Student: A tryptophan on one of the target's helices lies against both helices of an 87-residue minibinder. The target is E3 ubiquitin-protein ligase TRIM69-like, from Clupeoidei.

Its sequence is: MENCLNERNACMDFISLTNYGTNYQRLSVVEPVGLVPKVHCEDITLPGSLFTVWAQMKDLIQKPPVTLDPLTASNQLVVSMDHTTIEYSEWKQEYPDNPKRFHVGVLGSQGYTSGLHCWDIEVGDSDKWIVGVVEENVDRKRLFNMERGFWSIRLSDDVYRAGIRGQTELAVNDIPWIIRVWLDYDKGRVKFCDPHKNCTLFSYTSKFKEKVFPYFCSGTPLCPMILFPGKK

The starting binder is: MSRRRRERRRRLREDERILLAKIAAVYEREKREIQEEFEEKMRKLKSPKEREELERKHRRELRRLGYIYEEYFDLAREIFRELLRRA

Predicted starting complex, target first:
């Protein structure tokens, strides 16, 4: 739902910036593109104005709304080079210690102080993970001892949990492979959804006092968590 | 509704159809590429464990591709729904 709102806003911006008929004429005149890297037999050639629409759709959809900050990652998490994928390692990594590094988990690279934000993360077949948001000044070395500033849903031991210190057990009938996080900073709301089933898993209402970051943790080896849209 | 408006709307519906066809063609090409790569890797694997892991990874890859392309289809439909509303 919230991704649809973001896509609609981008669609409205695109329509406002694009003179559909006029762009069609201009694109057909100036459309020498770069080298086609591989031999492929099925490309449909689009008219100029539709080519522009297609190109802008690719830019919009391929740009992830959230990327990861590897400087904040626990030494048991490996973050991919494109900053979209988290993999749990049973062996601790030799990362330099720093004040921003979490004992457990990793942050999105951008924090928020206003507005409406939404991101999707593929949890796949992982049986141990945490997805949420966290205030900037939480104790990163003792996150689970904090009573405030952390809002999450998690899976462990075949039980979905939410609420303070994960004390609320959730009744989940269909196992989600994607978690959608919806952050309404201005209204103080965080909502966790299964976008495939279009259902809400859990919702928090709480006033945010600081900058809020996306938060992720994996505990299942060989089952990476991947932000949408990831690579390809 | 005027003849000019009807013609503009007709052209928009045709353009939508063309764009949806392009999206479908690109999706099917990428799906084939994923399938061909998977089959090549499977031919080289003998361990039942490694084969099972590759099958699991393959299913994840296909699910992810489908979800991403649903966003393309939904966005295209939304764009043309708005263009038709403005016409």
């Amino acid at each position: 739902m919230e991704n649809c709102l973001n896509e609609r806003n981008a669609c409205m911006d695109f329509i406002s910036l694009t003179n559909y008929g006029t762009n069609y004429q201009r694109l057909s005149v100036v459309e020498p593109v770069g080298l086609v890297p591989k031999v492929h037999c099925e490309d449909i050639t689009l008219p100029g104005s539709l080519f522009t629409v297609w190109a802008q759709m690719k830019d919009l959809i391929q740009k992830p709304p959230v990327t990861l900050d590897p400087l904040t990652a626990s030494n048991q998490l490996v973050v991919s080079m494109d900053h979209t994928t988290i993999e749990y390692s049973e062996w601790k990594q030799e990362y330099p210690d720093n004040p921003k590094r979490f004992h457990v988990g990793v942050l999105g690279s951008q924090g928020y102080t206003s507005g409406l934000h939404c991101w999707d993360i593929e949890v796949g077949d992982s049986d141990k993970w945490i997805v949420g948001v966290v205030e900037e000044n939480v104790d990163r070395k003792r996150l689970f001892n904090m009573e405030r500033g952390f809002w999450s849903i998690r899976l462990s031991d075949d039980v979905y949990r939410a609420g303070i210190r994960g004390q609320t057990e959730l009744a989940v009938n269909d196992i989600p492979w994607i978690i959608r996080v919806w952050l309404d900073y201005d209204k103080g709301r965080v909502k966790f959804c299964d976008p495939h089933k279009n259902c809400t898993l859990f919702s928090y209402t709480s006033k945010f006092k600081e900058k809020v970051f996306p938060y992720f943790c994996s505990g299942t080896p060989l089952c990476p968590m991947i932000l949408f849209p990831g690579k390809k | 509704m005027s003849r000019r408006r009807r013609e503009r709307r007709r052209r928009l519906r045709e353009d939508e159809r063309i764009l949806l066809a392009k999206i479908a063609a690109v999706y099917e090409r990428e799906k084939r590429e994923i399938q061909e790569e998977f089959e090549e890797k499977m031919r080289k694997l003998k361990s039942p464990k490694e084969r099972e892991e590759l099958e699991r990874k393959h299913r994840r890859e296909l699910r992810r591709l489908g979800y991403i392309y649903e966003e393309y289809f939904d966005l295209a439909r939304e764009i043309f729904r708005e263009l038709l509303r403005r016409a």

How do they meet?

Tutor: That tryptophan is Trp54. Binder helix 1 covers it and target Ile44, Leu46 and Leu50, while helix 2 extends across target Glu122, Trp177, Phe228 and Met57. All structures and binding outcomes here are computed, with none measured experimentally.

Student: Binder Ala25 touches target Ile44, Leu75 touches target Met57 and Ile61, and Glu78 pairs with target Arg8. Would you expect p.Ala25Leu + p.Leu75Tyr + p.Glu78Ile to destabilise the complex?

Tutor: Yes, it is predicted to be less stable. The binder shifts, Leu25 meets target Glu42, Tyr75 keeps leucine's partners, and the salt bridge disappears. No single replacement can be blamed.

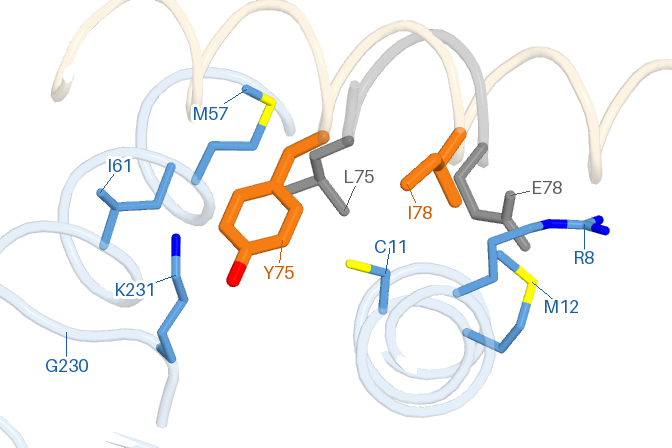
Replacements p.Leu75Tyr + p.Glu78Ile, with old side chains gray, new ones orange, and target residues including Arg8, Met57 and Ile61 blue. The close-ups each come from a single predicted structure, whose polar contacts are dashed; the description keeps to bonds found in a majority of the models.

Student: Binder Glu14, in helix 1, has no lasting target contact. Should p.Glu14Arg go into affinity maturation?

Tutor: No, it is predicted to undermine binding severely. No reliable arrangement emerges. Charge reversal might disturb the helix or its electrostatics, but the contacts offer no explanation.

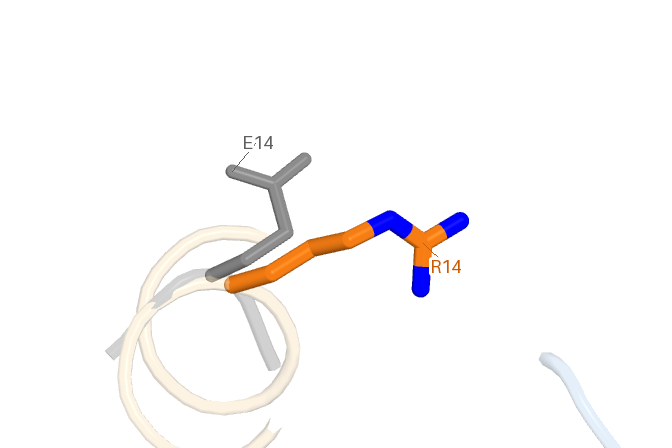
Replacement p.Glu14Arg, overlaid on the earlier pose, with no target residue close enough to draw.

Student: Binder Lys22 hydrogen-bonds to target Ile44's backbone and touches target Leu46 and Trp54. Binder Glu30 pairs with target Lys232, while Glu33 has no regular partner. Would p.Lys22Arg + p.Glu30Phe + p.Glu33Gln strengthen the grip?

Tutor: No, the modelled grip is far weaker. The binder's placement becomes uncertain, perhaps partly because phenylalanine cannot preserve the salt bridge.

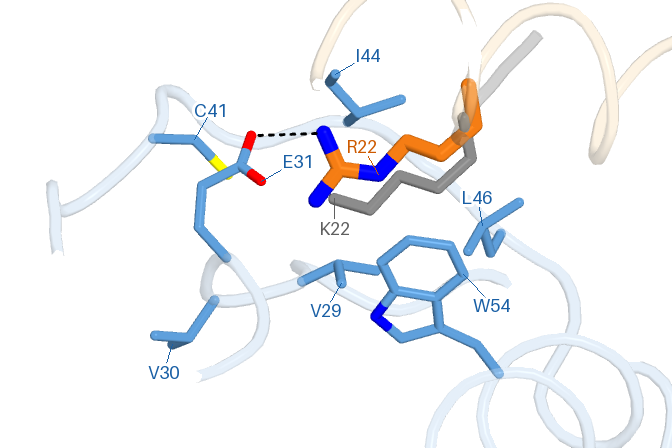
Replacement p.Lys22Arg, with target Ile44, Leu46 and Trp54.

Student: In helix 2, Leu75 contacts target Met57 and Ile61, and Ile79 contacts target Cys11 and Met57. Briefly: p.Leu75Arg + p.Ile79Met and binding?

Tutor: Predicted to impair it. The binder moves, Met79 meets target Val53 and Gln56, and Arg75 sits against target Met57 and Lys232. A positive charge probably fits poorly between a hydrophobic residue and a lysine.

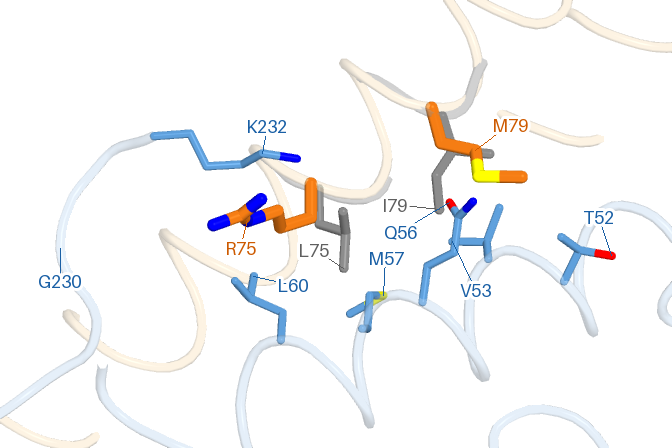
Replacements p.Leu75Arg + p.Ile79Met near target Val53, Met57 and Lys232, with the old binder overlaid on the new pose.

Student: Binder Arg64 pairs with target Glu122 and lies on target Ile226 and Phe228. Binder Tyr67 hydrogen-bonds to target Asp120 and Arg180. Is p.Arg64Met + p.Tyr67Arg favourable?

Tutor: No, it is computed to be highly unfavourable. There is no dependable pose to inspect, but losing both a charge pair and an aromatic ring plausibly unseats helix 2.

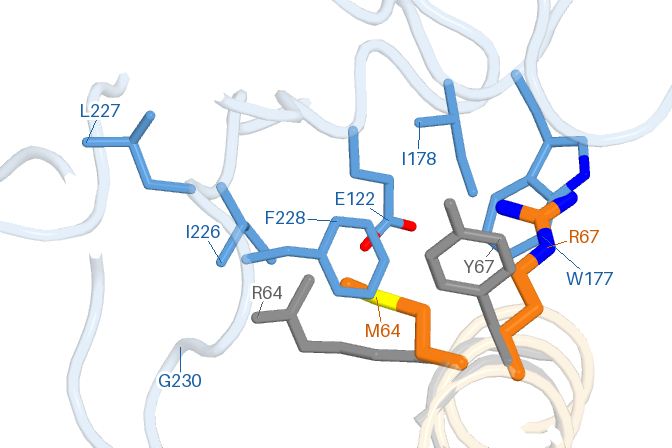
Replacements p.Arg64Met + p.Tyr67Arg, overlaid on the earlier pose, with target Glu122, Trp177 and Phe228.

Student: Binder Arg56 grazes target Asp125, and Glu78 pairs with target Arg8. Does p.Arg56Pro + p.Glu78Asn leave binding unchanged?

Tutor: Yes, predicted binding is about the same, so the starting design stays. Pro56 has no stable contact, Asn78 touches target Met12, and binder Glu82 and Leu83 reach target Leu17. Either the salt bridge matters little or new packing may offset its loss.

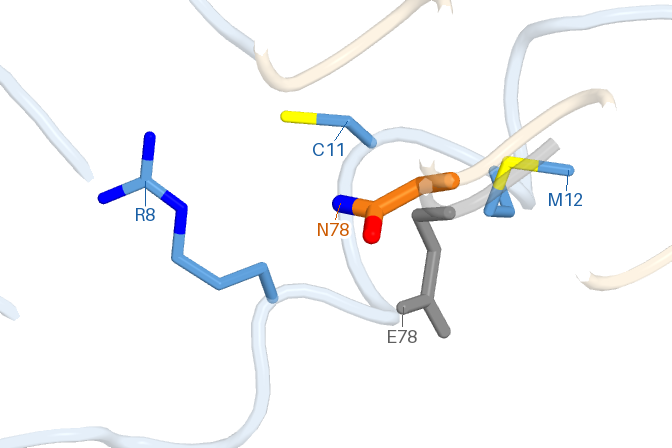
Replacement p.Glu78Asn, with target Arg8, Cys11 and Met12.

Student: Binder Glu30 forms that salt bridge with target Lys232. Would you expect p.Glu30Arg alone to destabilise the complex?

Tutor: Yes, destabilisation is expected. Arg30 finds no steady partner, and in the shifted pose binder Val26 leaves target Trp54. The acid probably helps position helix 1.

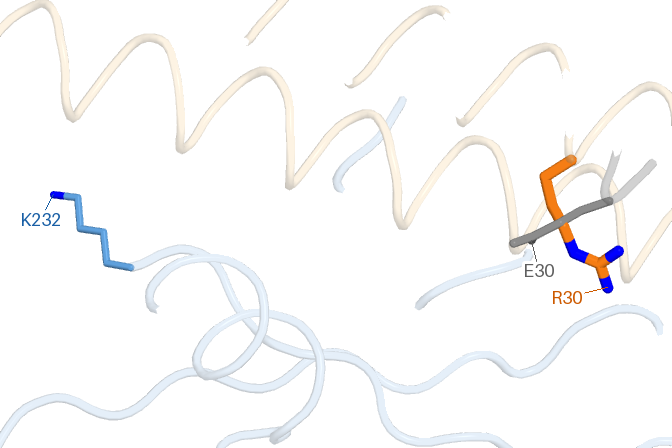
Replacement p.Glu30Arg, with target Lys232.

Student: Besides pairing with target Glu122, binder Arg64 hydrogen-bonds to target Leu227's backbone. Should p.Arg64Val go into affinity maturation?

Tutor: No, modelled binding suffers greatly. The binder has no convincing placement. Valine presumably lacks both the charge and the reach this spot needs.

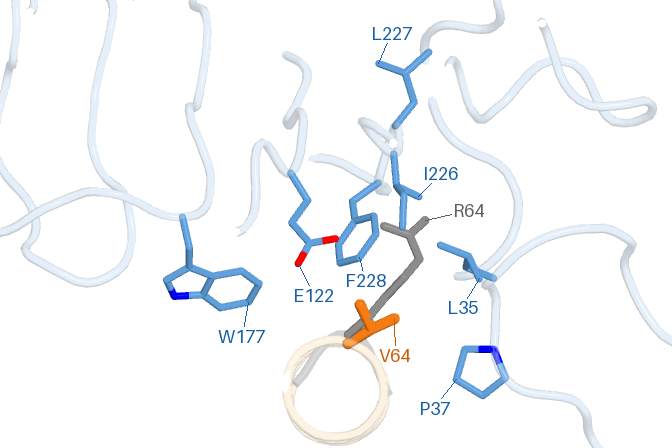
Replacement p.Arg64Val, with target Glu122, Ile226, Leu227 and Phe228.

Student: Binder Leu19 rests on target Trp54, Arg64 pairs with target Glu122, and Ala76 brushes target Met57. Would p.Leu19Trp + p.Arg64Ile + p.Ala76Thr strengthen the grip?

Tutor: No, the predicted grip weakens sharply. No trustworthy pose results. Losing arginine could suffice, as valine suggests, so the other replacements cannot be judged.

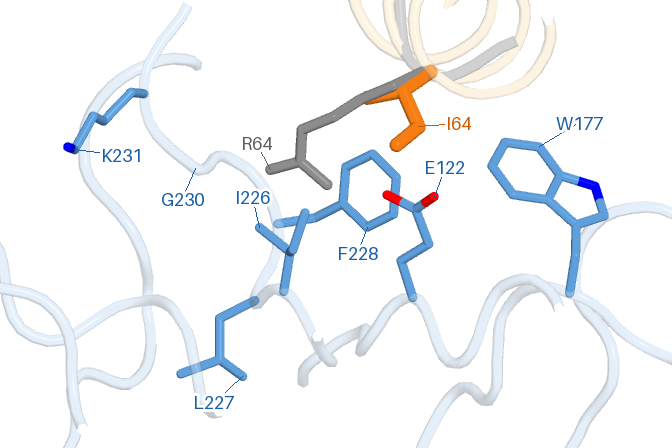
Replacement p.Arg64Ile, overlaid on the earlier pose, with target Glu122, Ile226 and Phe228.

Student: Binder Arg60, in helix 2, also pairs with target Glu122 and hydrogen-bonds to target Pro224's backbone. Briefly: p.Arg60Phe and binding?

Tutor: Predicted to improve it, making this the best design so far. Phe60 lies against target Gly124, Asp125 and Trp177. The binder shifts, and its Arg56 gains a salt bridge to target Asp125 and a hydrogen bond to target Leu222's backbone. These gains apparently outweigh the lost bonds.

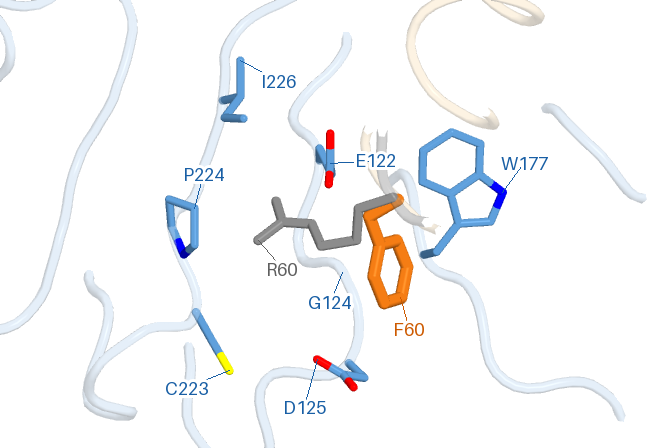
Replacement p.Arg60Phe, with target Glu122, Gly124, Asp125 and Trp177.

Student: With Phe60 carried forward, binder Ala25 only skims target Glu42, and binder Glu28 has no persistent contact. Is p.Ala25Gln + p.Glu28Ala favourable?

Tutor: Yes, the prediction is favourable, and both join the best design so far. Gln25 hydrogen-bonds to the target backbone at Glu42 and Ile44, while Ala28 stays unengaged. The amide's bonds are the likelier cause, though neither replacement is tried alone.

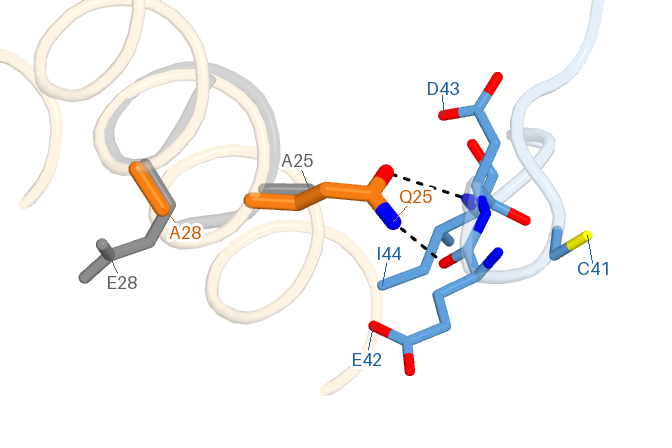
Replacements p.Ala25Gln + p.Glu28Ala, with target Glu42, Asp43 and Ile44.

Student: Binder Arg63, in helix 2, leans on target Trp177. Does p.Arg63Phe leave binding unchanged?

Tutor: No, computed binding drops steeply. Phe63 instead meets target Ile178, Pro195 and His196, and binder Arg56 loses its bond to target Leu222. The ring may draw the binder out of a better alignment.

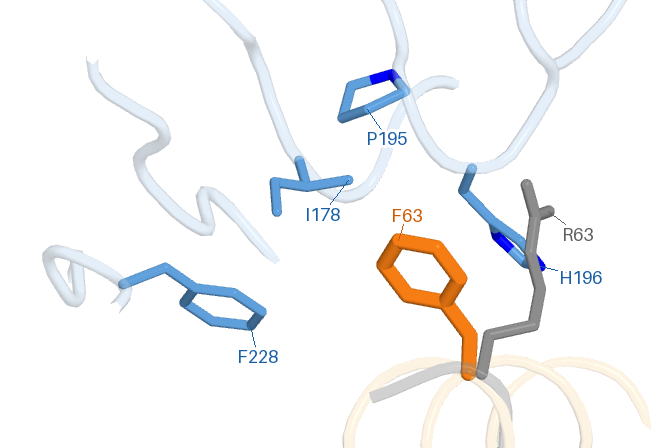
Replacement p.Arg63Phe near target Ile178, Pro195 and His196, with the old binder overlaid on the new pose.

Student: Binder Ile79 now touches target Met12, Ile15 and Met57. Would you expect p.Ile79Thr to destabilise the complex?

Tutor: Yes, the modelled complex is less stable. The pose changes, and Thr79 scarcely reaches target Val53. Threonine is probably too small and polar for this hydrophobic patch.

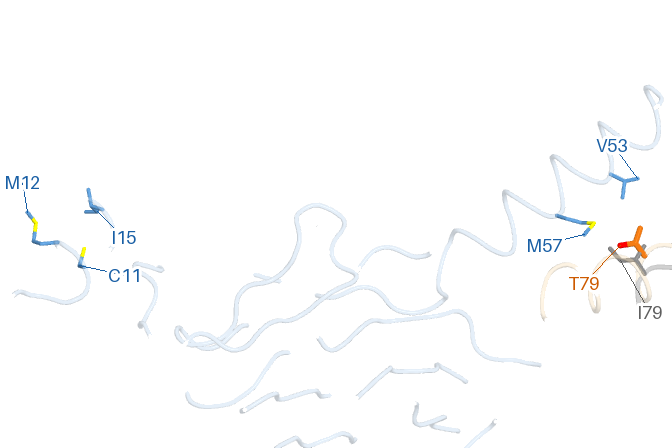
Replacement p.Ile79Thr, with target Met12, Ile15, Val53 and Met57.

Student: Binder Ile18 touches target Leu50. Binder Tyr67, besides its hydrogen bonds, nestles among target Trp177, Ile178, Pro195, His196 and Phe228. Should p.Ile18Leu + p.Tyr67Leu go into affinity maturation?

Tutor: No, binding is expected to be much poorer. In the altered pose, Leu18 adds target Ile44, Leu46 and Pro47, but Leu67 moves to target Leu27 and Val29. Losing tyrosine's ring and hydroxyl is the likelier cost, although it is not isolated.

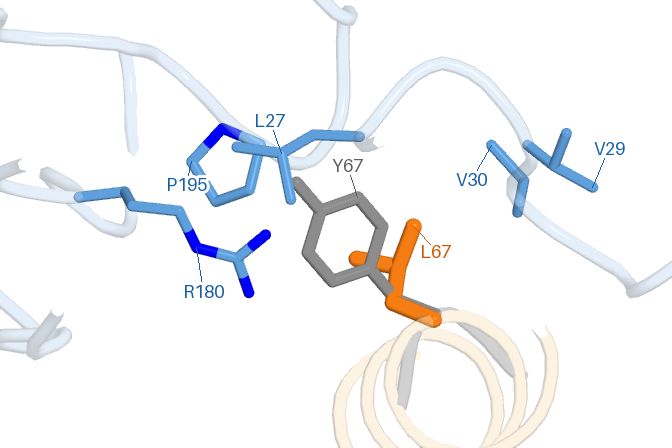
Replacement p.Tyr67Leu, with target Leu27, Val29 and Arg180 and the old binder overlaid on the new pose.

Student: Binder Arg11 has no steady partner, Lys22 now bonds to target Asp43 and Ile44, and Glu71 touches target Ile61. Would p.Arg11Gln + p.Lys22Phe + p.Glu71Ala strengthen the grip?

Tutor: Yes, predicted binding strengthens, and all three are kept. The binder resettles with Phe22 against target Ile44, Leu46 and Trp54, and Leu75 reaching target Leu60. Binder Gln11 stays free, and Ala71 just grazes target Ile61. An aromatic ring plausibly suits the hydrophobic cluster, but the credit may be shared.

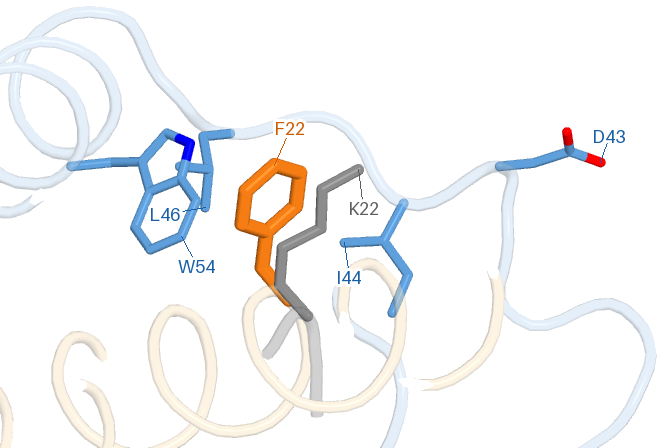
Replacement p.Lys22Phe, with target Asp43, Ile44, Leu46 and Trp54.

Student: Which design is best overall?

Tutor: The one carrying p.Arg11Gln + p.Lys22Phe + p.Ala25Gln + p.Glu28Ala + p.Arg60Phe + p.Glu71Ala. It is predicted to bind far better than the start, with a confidently modelled interface.

Its sequence is: MSRRRRERRRQLREDERILLAFIAQVYAREKREIQEEFEEKMRKLKSPKEREELERKHRFELRRLGYIYEAYFDLAREIFRELLRRA

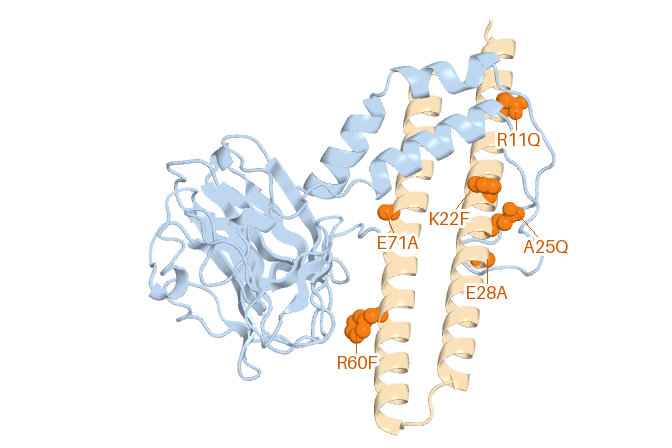
The whole final complex, with the target pale blue, the binder pale orange, and side chains differing from the start as orange spheres.

Student: What does this target want from a binder?

Tutor: On binder helix 2, the predictions favour Phe60 and Arg63 against target Trp177, Arg64 paired with target Glu122, and Tyr67 bonding to target Asp120 and Arg180. Hydrophobic side chains at binder positions 75 and 79 suit the patch around target Met57. On helix 1, they favour an acid at 30 and, with less certain individual credit, an aromatic at 22 beside target Trp54 and an amide at 25 reaching the target backbone.

They argue against arginine at binder positions 14, 30 and probably 75, phenylalanine at 63, aliphatic replacements at 64, giving up tyrosine at 67, and a small polar residue at 79.